Biochemist: The target is an IS66 family transposase from Gluconobacter, possibly just one domain of it. The binder is a 77-residue minibinder.

Target sequence: MTACPSCGGVLRDAGTTTSETLDWVPASVRVVRINRPKCACRACGTLHQAPAPERIVVGCLATPGLIAHVLTSRYCDHLPLYRQSQMLARQGVTLARSTLADWVKAAACWLAPLRDQLMNHVCAAERVFADDTPLPILDPGRNSPSGGVLVAHAPQVL

Starting binder: GELRIPYEFWREPDGDAFRLDLNFQLDGRRGVAVVHSRRDPDDPDRWLTNIDIDARNDPELADLMALIAPYLAPELQ

Co-folded model of the target and the binder:
């Protein structure tokens, strides 16, 4: 618009008013294609191929991010696996509840060493918190409620 | 790669809440996850868990932290 609708005069820039509003963008699931070309040596016939990405579950079609979403939904948001299966189906992804349960079980097995280390440390520290003292002064590294170190092998996908 | 997670844990004396601080270290990459969990005042058989993750713009580390931290929280309840 170059002419004033009131008088026909030339319009000049007079600044900008800015406002912001909130919108909802739902989470979604997508397919990630991984291509692993094979090459054969013409001289010796030996096949060569880059290794597959390391997975928490051998041959698992789920990325660590999808498994993390399933675990977070189940344990932090109290969303049962059967309901998660229904929600994925609405997005066009058919995954049985039993498949989701297998992912949860496999993740739990991989995470068990971390859990065991944590529980051993926490149980030992709580047993030292004796008597009428609500927060004892602790010797670092043995009796501290403040911690320890968990160690595990992380998958190479990270 | 080797994952190391220095942590701090404390529980309120009544047993109705706890906090777990997880300091992830993976091959020089660092992140912090803080788990706060408390008993649901509306349902005493249920716990309300909040997990704050700061992976410093490292989405792959964030995914690992989101996998590990929620799994540890139910074991402490």
């Amino acid at each position: 618009m170059t002419a004033c609708p009131s008088c026909g005069g030339v319009l000049r820039d007079a600044g900008t008013t800015t406002s912001e509003t909130l919108d909802w963008v739902p989470a979604s699931v997508r397919v990630v294609r991984i291509n692993r070309p094979k090459c054969a040596c013409r001289a010796c016939g030996t096949l060569h191929q880059a290794p597959a990405p390391e997975r928490i579950v051998v041959g698992c079609l789920a990325t660590p991010g999808l498994i993390a979403h399933v675990l977070t939904s189940r344990y932090c948001d109290h969303l049962p696996l059967y309901r998660q299966s229904q929600m994925l189906a609405r997005q066009g992804v058919t995954l049985a509840r039993s498949t989701l349960a297998d992912w949860v079980k496999a993740a739990a097995c991989w995470l068990a060493p971390l859990r065991d280390q944590l529980m051993n440390h926490v149980c030992a520290a709580e047993r030292v918190f004796a008597d009428d003292t609500p927060l004892p002064i602790l010797d670092p590294g043995r009796n501290s409620p403040s911690g320890g170190v968990l160690v595990a092998h992380a998958p190479q996908v990270l | 790669g080797e994952l190391r997670i220095p942590y701090e844990f404390w529980r309120e004396p009544d047993g109705d809440a706890f906090r777990l601080d997880l300091n992830f270290q993976l091959d020089g990459r660092r992140g912090v996850a803080v788990v706060h969990s408390r008993r649901d005042p509306d349902d005493p058989d249920r716990w309300l868990t909040n997990i704050d993750i700061d992976a410093r713009n490292d989405p792959e580390l964030a995914d690992l932290m989101a996998l590990i931290a929620p799994y540890l929280a139910p074991e402490l309840q």

What is the site like?

Structural biologist: It spans target helices, roughly Pro64 to Cys76 and Ala107 to Glu126, and a loop near the C-terminus. Every structure and outcome here is computed, not measured. Each mutant is compared with the parent, the best design so far.

Biochemist: What do Leu3 to Gln, Ala66 to Val, Leu67 to Ala and Pro74 to Met do together?

Structural biologist: The mutant scores far below the parent, with no reliable pose. The binder's helical Leu67 originally nestles against the target's Ile67, Ala68, Leu71 and Trp110. Alanine probably underfills that hydrophobic patch, though any of the substitutions could contribute.

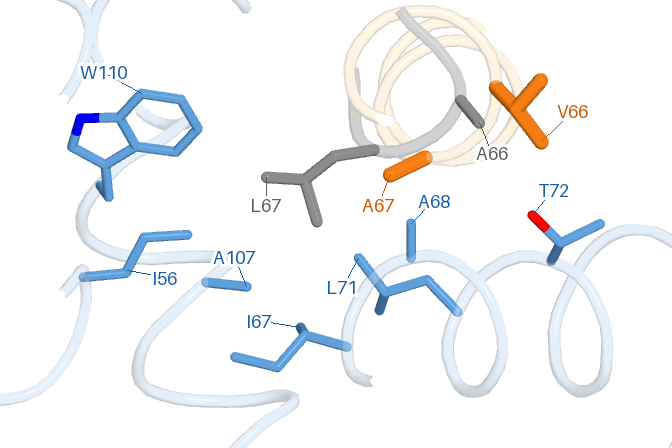
Leu67 to Ala and Ala66 to Val on the parent's pose, with old side chains gray, new ones orange, and target residues including Ile67, Leu71 and Trp110 blue. Each close-up shows one of several predicted models, with close polar atoms joined by dashes; the description keeps to bonds found in a majority of the models.

Biochemist: And Leu3 to Val with Tyr7 to Ile, in the opening loop and first strand?

Structural biologist: That underperforms badly in silico, and its placement is uncertain. The parent's Tyr7 lies against the target's Leu118 and Leu150 and hydrogen-bonds to its His121. Isoleucine has neither ring nor hydroxyl, a plausible but unisolated cause.

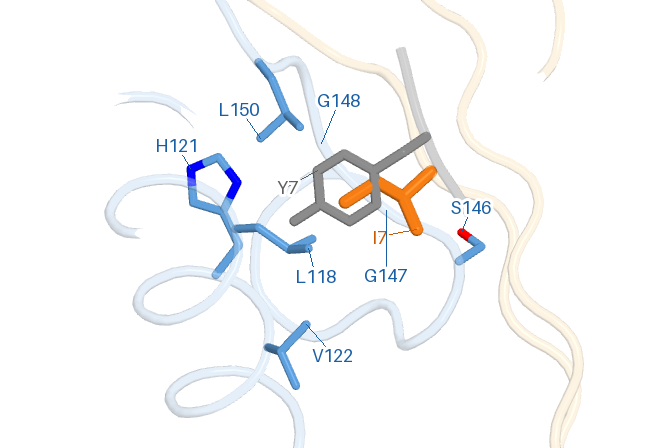
Tyr7 to Ile on the parent's pose, near target Leu118, His121 and Leu150.

Biochemist: Suppose Glu2 and Glu8 both change to Leu.

Structural biologist: The predicted effect is strongly negative, leaving no convincing complex. In the parent, Glu2 rests on the target's Val151 and Glu8 only grazes a target loop. Those modest contacts don't explain the loss.

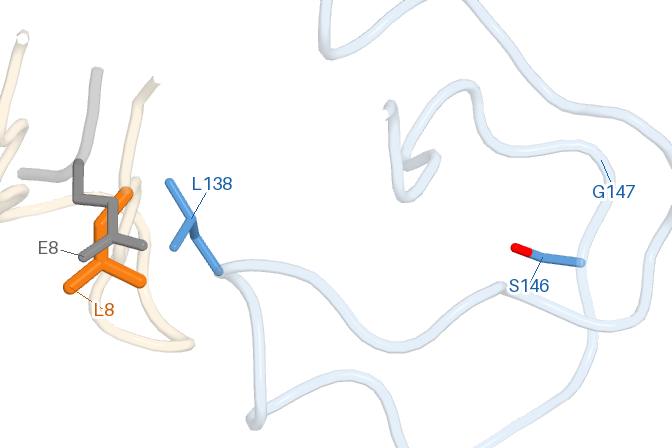
Glu8 to Leu, beside target Leu138, Ser146 and Gly147.

Biochemist: What about Tyr71 to Trp, in the helix?

Structural biologist: It scores far below the parent and has no dependable pose. The tyrosine sits against the target's Ala108, Leu111 and Arg115, hydrogen-bonding to that arginine. The larger indole ring may not fit there.

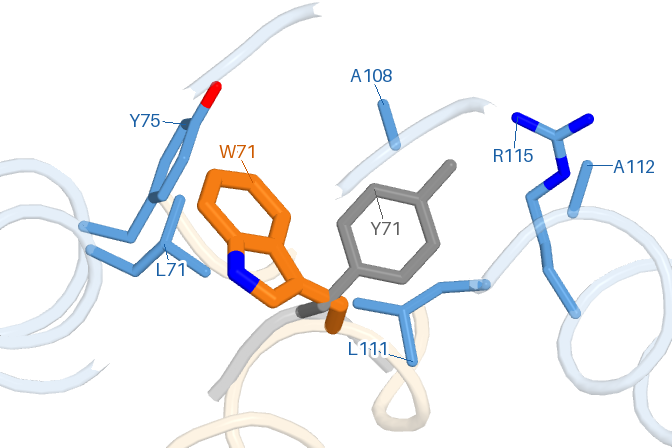
Tyr71 to Trp on the parent's pose, near target Ala108, Leu111 and Arg115.

Biochemist: How about Pro70 to Phe with Tyr71 to Phe?

Structural biologist: The pair outperforms the parent in silico and replaces it. Binder Phe71 keeps the tyrosine's packing without its hydrogen bond, suggesting the ring matters more than the hydroxyl. Binder Phe70 retains proline's contact with the target's Cys76 and adds its Thr72. Removing proline might also steady the helix, but the credit can't be divided.

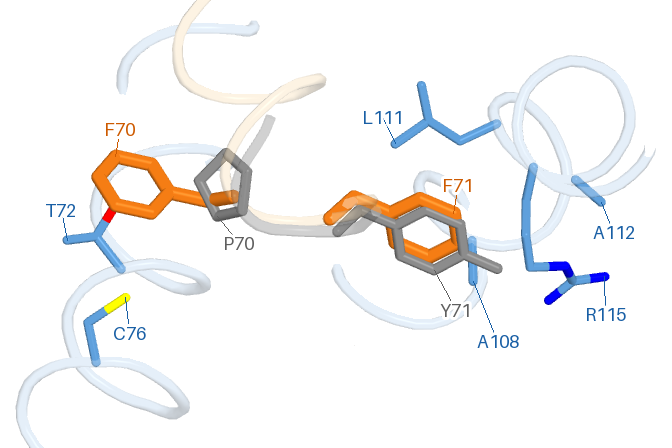
Pro70 to Phe and Tyr71 to Phe, with target Thr72, Cys76, Leu111 and Arg115.

Biochemist: Take Ile5 to Arg, Leu26 to Tyr, Glu75 to Thr and Leu76 to Tyr.

Structural biologist: The predicted effect is large and negative, with no trustworthy pose. The parent's Ile5 touches the target's Leu114 and Leu150, and its Leu76 meets the target's Leu118 and Val122. A charge or a bulky ring could disturb these nonpolar contacts.

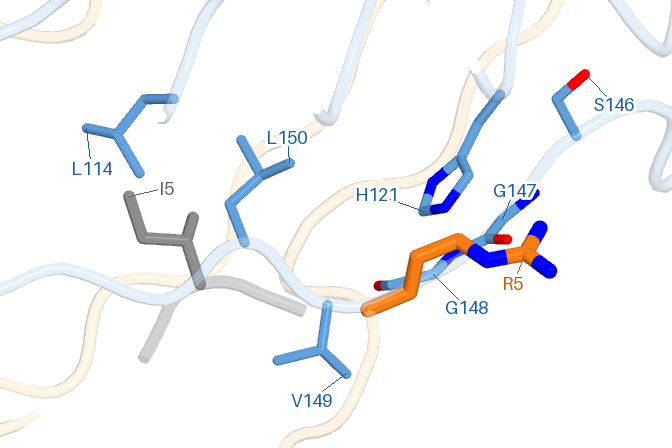
Ile5 to Arg on the parent's pose, near target Leu114 and Leu150.

Biochemist: And Leu72 to Met alone?

Structural biologist: It scores below the parent. Methionine keeps leucine's contacts with the target's Arg115 and Leu118 and reaches its Leu114, while binder Ile5 loses Leu114. Perhaps the longer, more flexible chain displaces a neighbor instead of filling empty space.

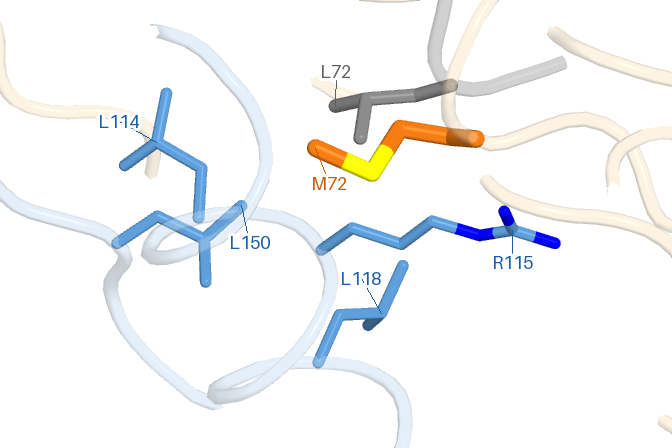
Leu72 to Met, among target Leu114, Arg115 and Leu118.

Biochemist: What does Phe70 to Val do?

Structural biologist: Its predicted effect is positive, so it becomes the parent. Valine keeps the target's Thr72 and trades its Cys76 for its Leu71. Binder Thr49 now meets the target's Cys76, and binder Arg46 its His78. A compact hydrophobic side chain seems to let the neighboring surfaces settle together.

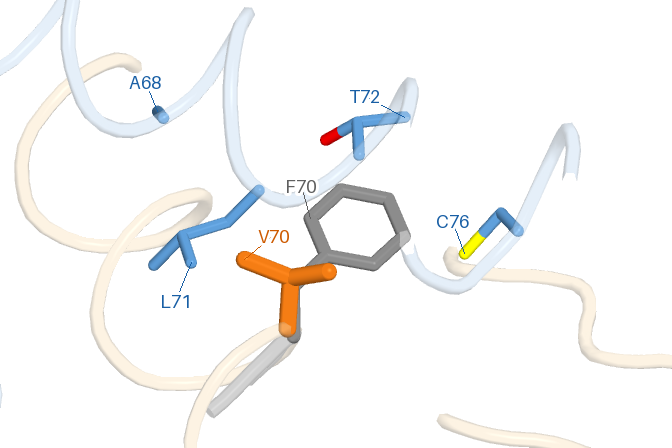
Phe70 to Val, beside target Leu71, Thr72 and Cys76.

Biochemist: Consider Ile5 to Arg with Leu72 to Glu.

Structural biologist: The mutant underperforms heavily in silico and cannot be placed with confidence. Although the parent's Leu72 touches the target's Arg115, it also covers the target's Leu118. Both substitutions bring charge to hydrophobic contacts, where shedding water is probably costly.

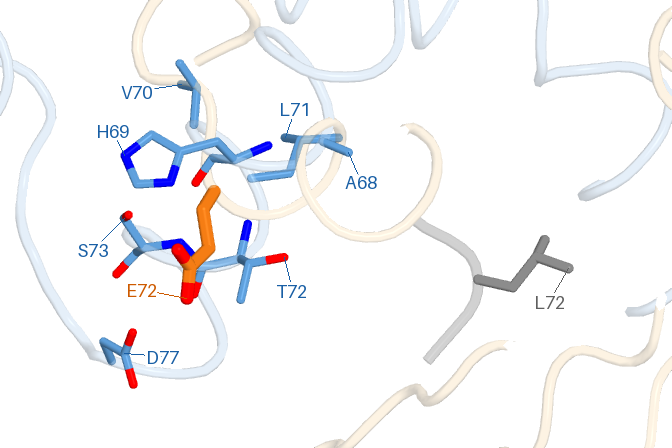
Leu72 to Glu on the parent's pose, with target Ala68, Leu71 and Thr72.

Biochemist: And Tyr7 to Asn with Arg29 to Leu?

Structural biologist: This scores far below the parent, without a credible pose. Binder Arg29, in the third strand, has no consistent target contact, so suspicion falls on losing Tyr7. Asparagine can hydrogen-bond but is probably too short to replace the ring.

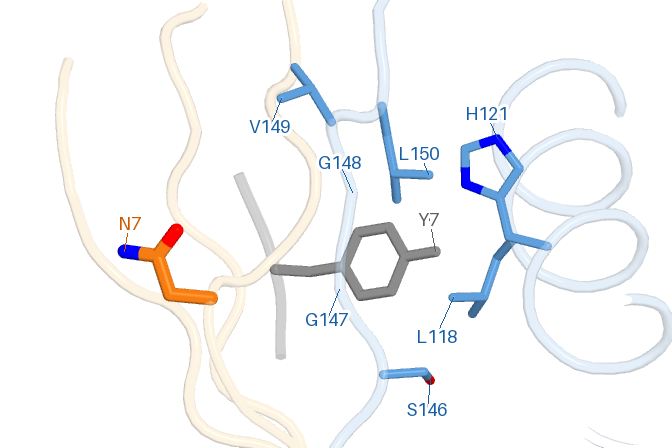
Tyr7 to Asn on the parent's pose, near target Leu118, His121 and Leu150.

Biochemist: What of Leu20 to Phe, Arg29 to Ile, Ile51 to Arg and Leu64 to Tyr?

Structural biologist: The predicted effect is sharply negative, and the pose is unresolved. In the parent, Leu20 reaches from a strand to the target's Leu118, and the helical Leu64 leans on its Trp110. Aromatic replacements may crowd both, though no single cause stands out.

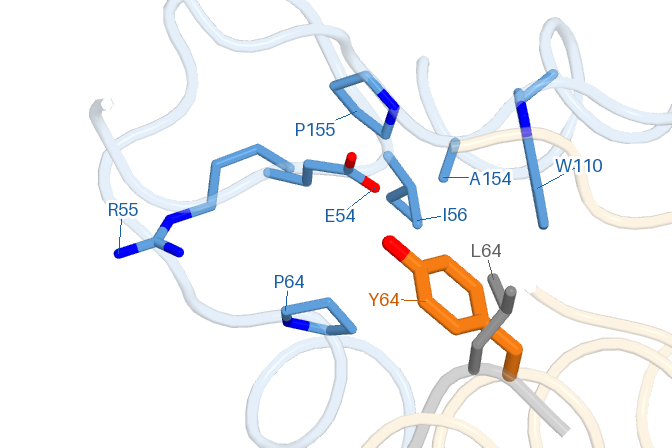
Leu64 to Tyr, near target Ile56, Pro64 and Trp110.

Biochemist: How do Arg11 to Thr, Glu60 to Asp, Ile68 to Ala and Val70 to Ala fare?

Structural biologist: They score far below the parent. Binder Thr11 loses arginine's salt bridge to the target's Glu126. Binder Ala68 merely brushes the target's Leu111, whereas isoleucine packs against it and Leu114. The other two positions keep their partners, so the lost charge pair and thinner packing are the likelier causes.

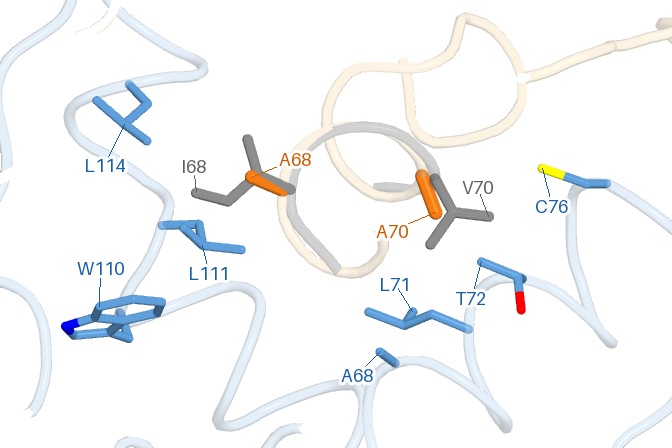
Val70 to Ala and Ile68 to Ala, with target Leu71, Thr72, Leu111 and Leu114.

Biochemist: Now take Ile5 to Thr, Ile68 to Val, Pro74 to Ser and Glu75 to Gln.

Structural biologist: This mutant outperforms the parent in silico and takes its place, in a shifted pose. Binder Val68 keeps the target's Leu111 and exchanges its Leu114 for Trp110. Binder Ser74 and Gln75 still meet the target's Tyr75 and Arg115, respectively.

Binder Thr5 gives up isoleucine's packing and backbone hydrogen bond with the target's Leu150. The opening loop rearranges, bringing binder Leu3 onto the target's Trp110, while binder Tyr7 gains the target's Leu114. That repacking may explain the gain, but no one substitution can claim it.

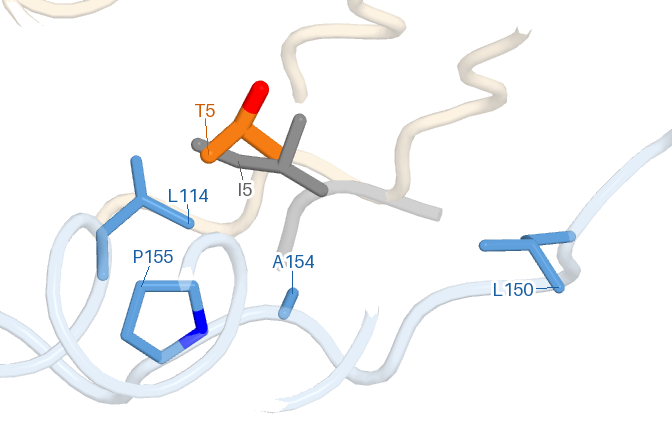
Ile5 to Thr, near target Leu114, Leu150 and Ala154.

Biochemist: What happens with Phe9 to Leu, Leu20 to Phe, Leu67 to Arg and Phe71 to Tyr?

Structural biologist: They underperform severely in silico, yielding no reliable pose. Tyrosine is the starting residue at binder position 71, so it is a weaker suspect. Arginine is a stronger one, since it replaces a leucine surrounded by the target's nonpolar Pro64, Ile67, Ala68 and Leu71.

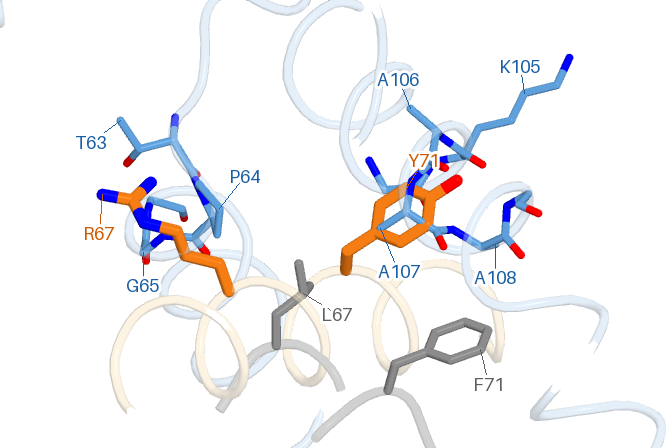
Leu67 to Arg and Phe71 to Tyr on the parent's pose, with target Pro64, Gly65 and Ala108.

Biochemist: And Leu3 to Asn with Val68 to Pro?

Structural biologist: The predicted effect is strongly negative. Both original side chains touch the target's Trp110, and both replacements lose it. The binder shifts, with Asn3 moving to the target's Leu135 and Ile137, and Pro68 only skimming its Leu111 and Leu114. Proline may also distort the helix.

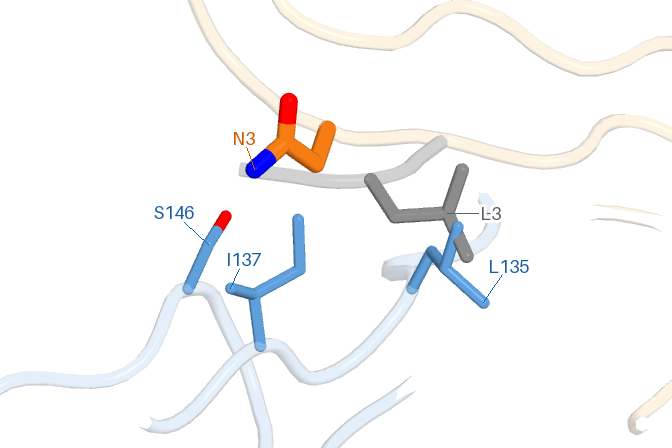
Leu3 to Asn, with the parent laid onto the new pose, near target Leu135 and Ile137.

Biochemist: What about Thr5 to Lys alone?

Structural biologist: It scores below the parent. Threonine lightly touches the target's Leu114 and Ala154, whereas lysine grazes its Asp139 in a shifted pose. Binder Leu3 leaves the target's Trp110, and binder Tyr7 loses its hydrogen bond to the target's His121. A long, charged side chain apparently unsettles this loop.

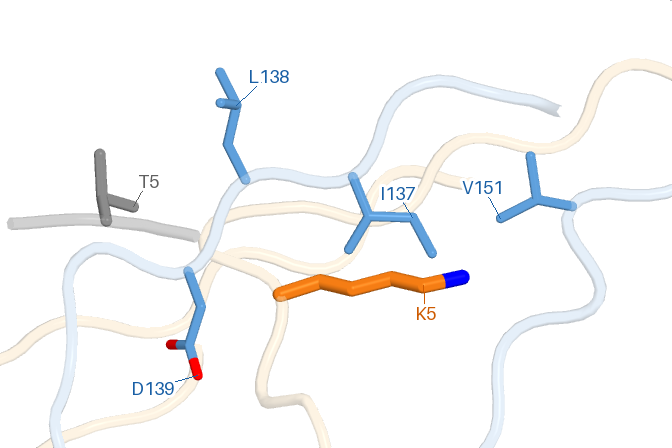
Thr5 to Lys, with the parent laid onto the new pose, near target Ile137 and Asp139.

Biochemist: Suppose we have Arg4 to Phe, Tyr7 to Leu, Thr49 to Ser and Gln75 to His.

Structural biologist: That underperforms by a wide margin in silico, with no convincing placement. The parent's Tyr7 covers the target's Leu114, Leu118 and Ala152 and hydrogen-bonds to its His121, which a leucine side chain cannot do. Every Tyr7 replacement fares poorly, though always alongside other substitutions.

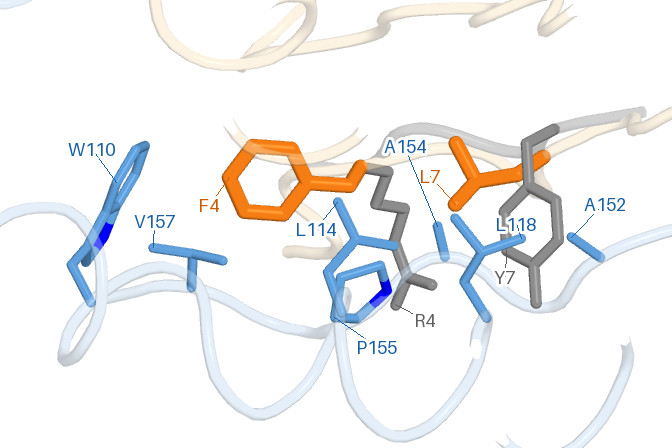
Tyr7 to Leu and Arg4 to Phe on the parent's pose, with target Trp110, Leu114, Leu118 and Ala152.

Biochemist: And Arg4 to Lys, Glu8 to Gln, Arg11 to Lys and Asp63 to Leu?

Structural biologist: The predicted effect is negative. Binder Lys11 preserves the salt bridge to the target's Glu126, Leu63 stays on the target's Gly65, and Gln8 picks up its Pro145. However, the opening loop returns to its starting backbone pairing. Binder Leu3 loses the target's Trp110 and binder Tyr7 its Leu114, which may outweigh the regained hydrogen bonds.

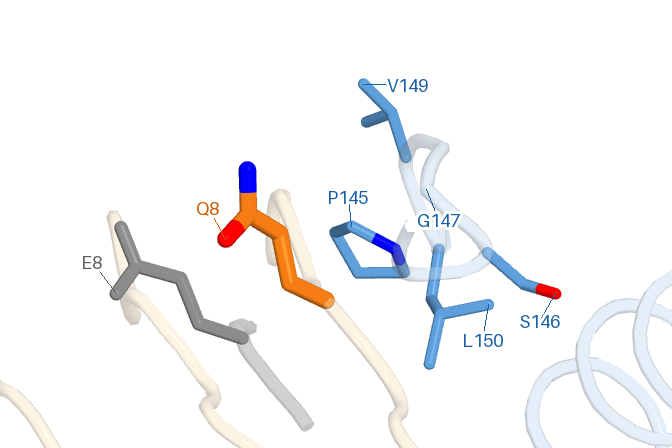
Glu8 to Gln, beside target Pro145, Val149 and Leu150.

Biochemist: Which design comes out best overall?

Structural biologist: The one carrying Ile5 to Thr, Ile68 to Val, Pro70 to Val, Tyr71 to Phe, Pro74 to Ser and Glu75 to Gln. It scores far above the starting binder, with a confidently predicted interface.

Final binder: GELRTPYEFWREPDGDAFRLDLNFQLDGRRGVAVVHSRRDPDDPDRWLTNIDIDARNDPELADLMALVAVFLASQLQ

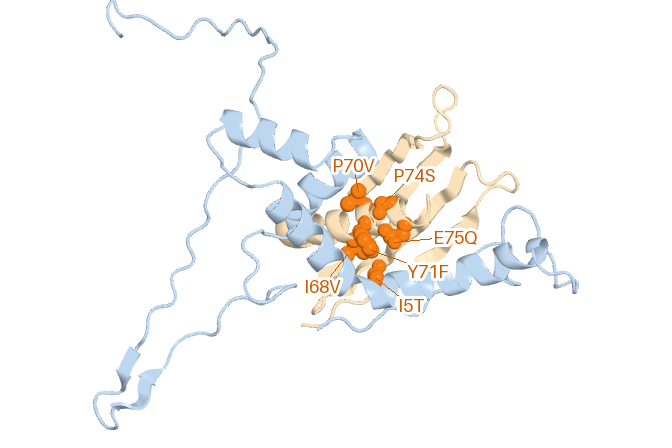
The final complex, with the target pale blue, the binder pale orange and side chains that differ from the start as orange spheres.

Biochemist: So what does this target want from a binder?

Structural biologist: The predictions favor a closely fitted hydrophobic helix face. Binder Leu64, Leu67, Val68 and Val70 cover the target's Pro64, Ile67, Leu71, Trp110 and Leu111, while binder Phe71 and Leu72 extend the packing to the target's Arg115 and Leu118. Beyond the helix, they favor binder Leu3 on the target's Trp110, Tyr7 hydrogen-bonded to its His121, and a positive charge at binder position 11 facing its Glu126.

They disfavor Trp at binder position 71, Met at 72 and Lys at 5, and prefer Val to Phe at 70. Less certainly, because the substitutions come in groups, they argue against replacing binder Tyr7, putting charge at 67 or 72, or using Ala at 67 and Ala or Pro at 68.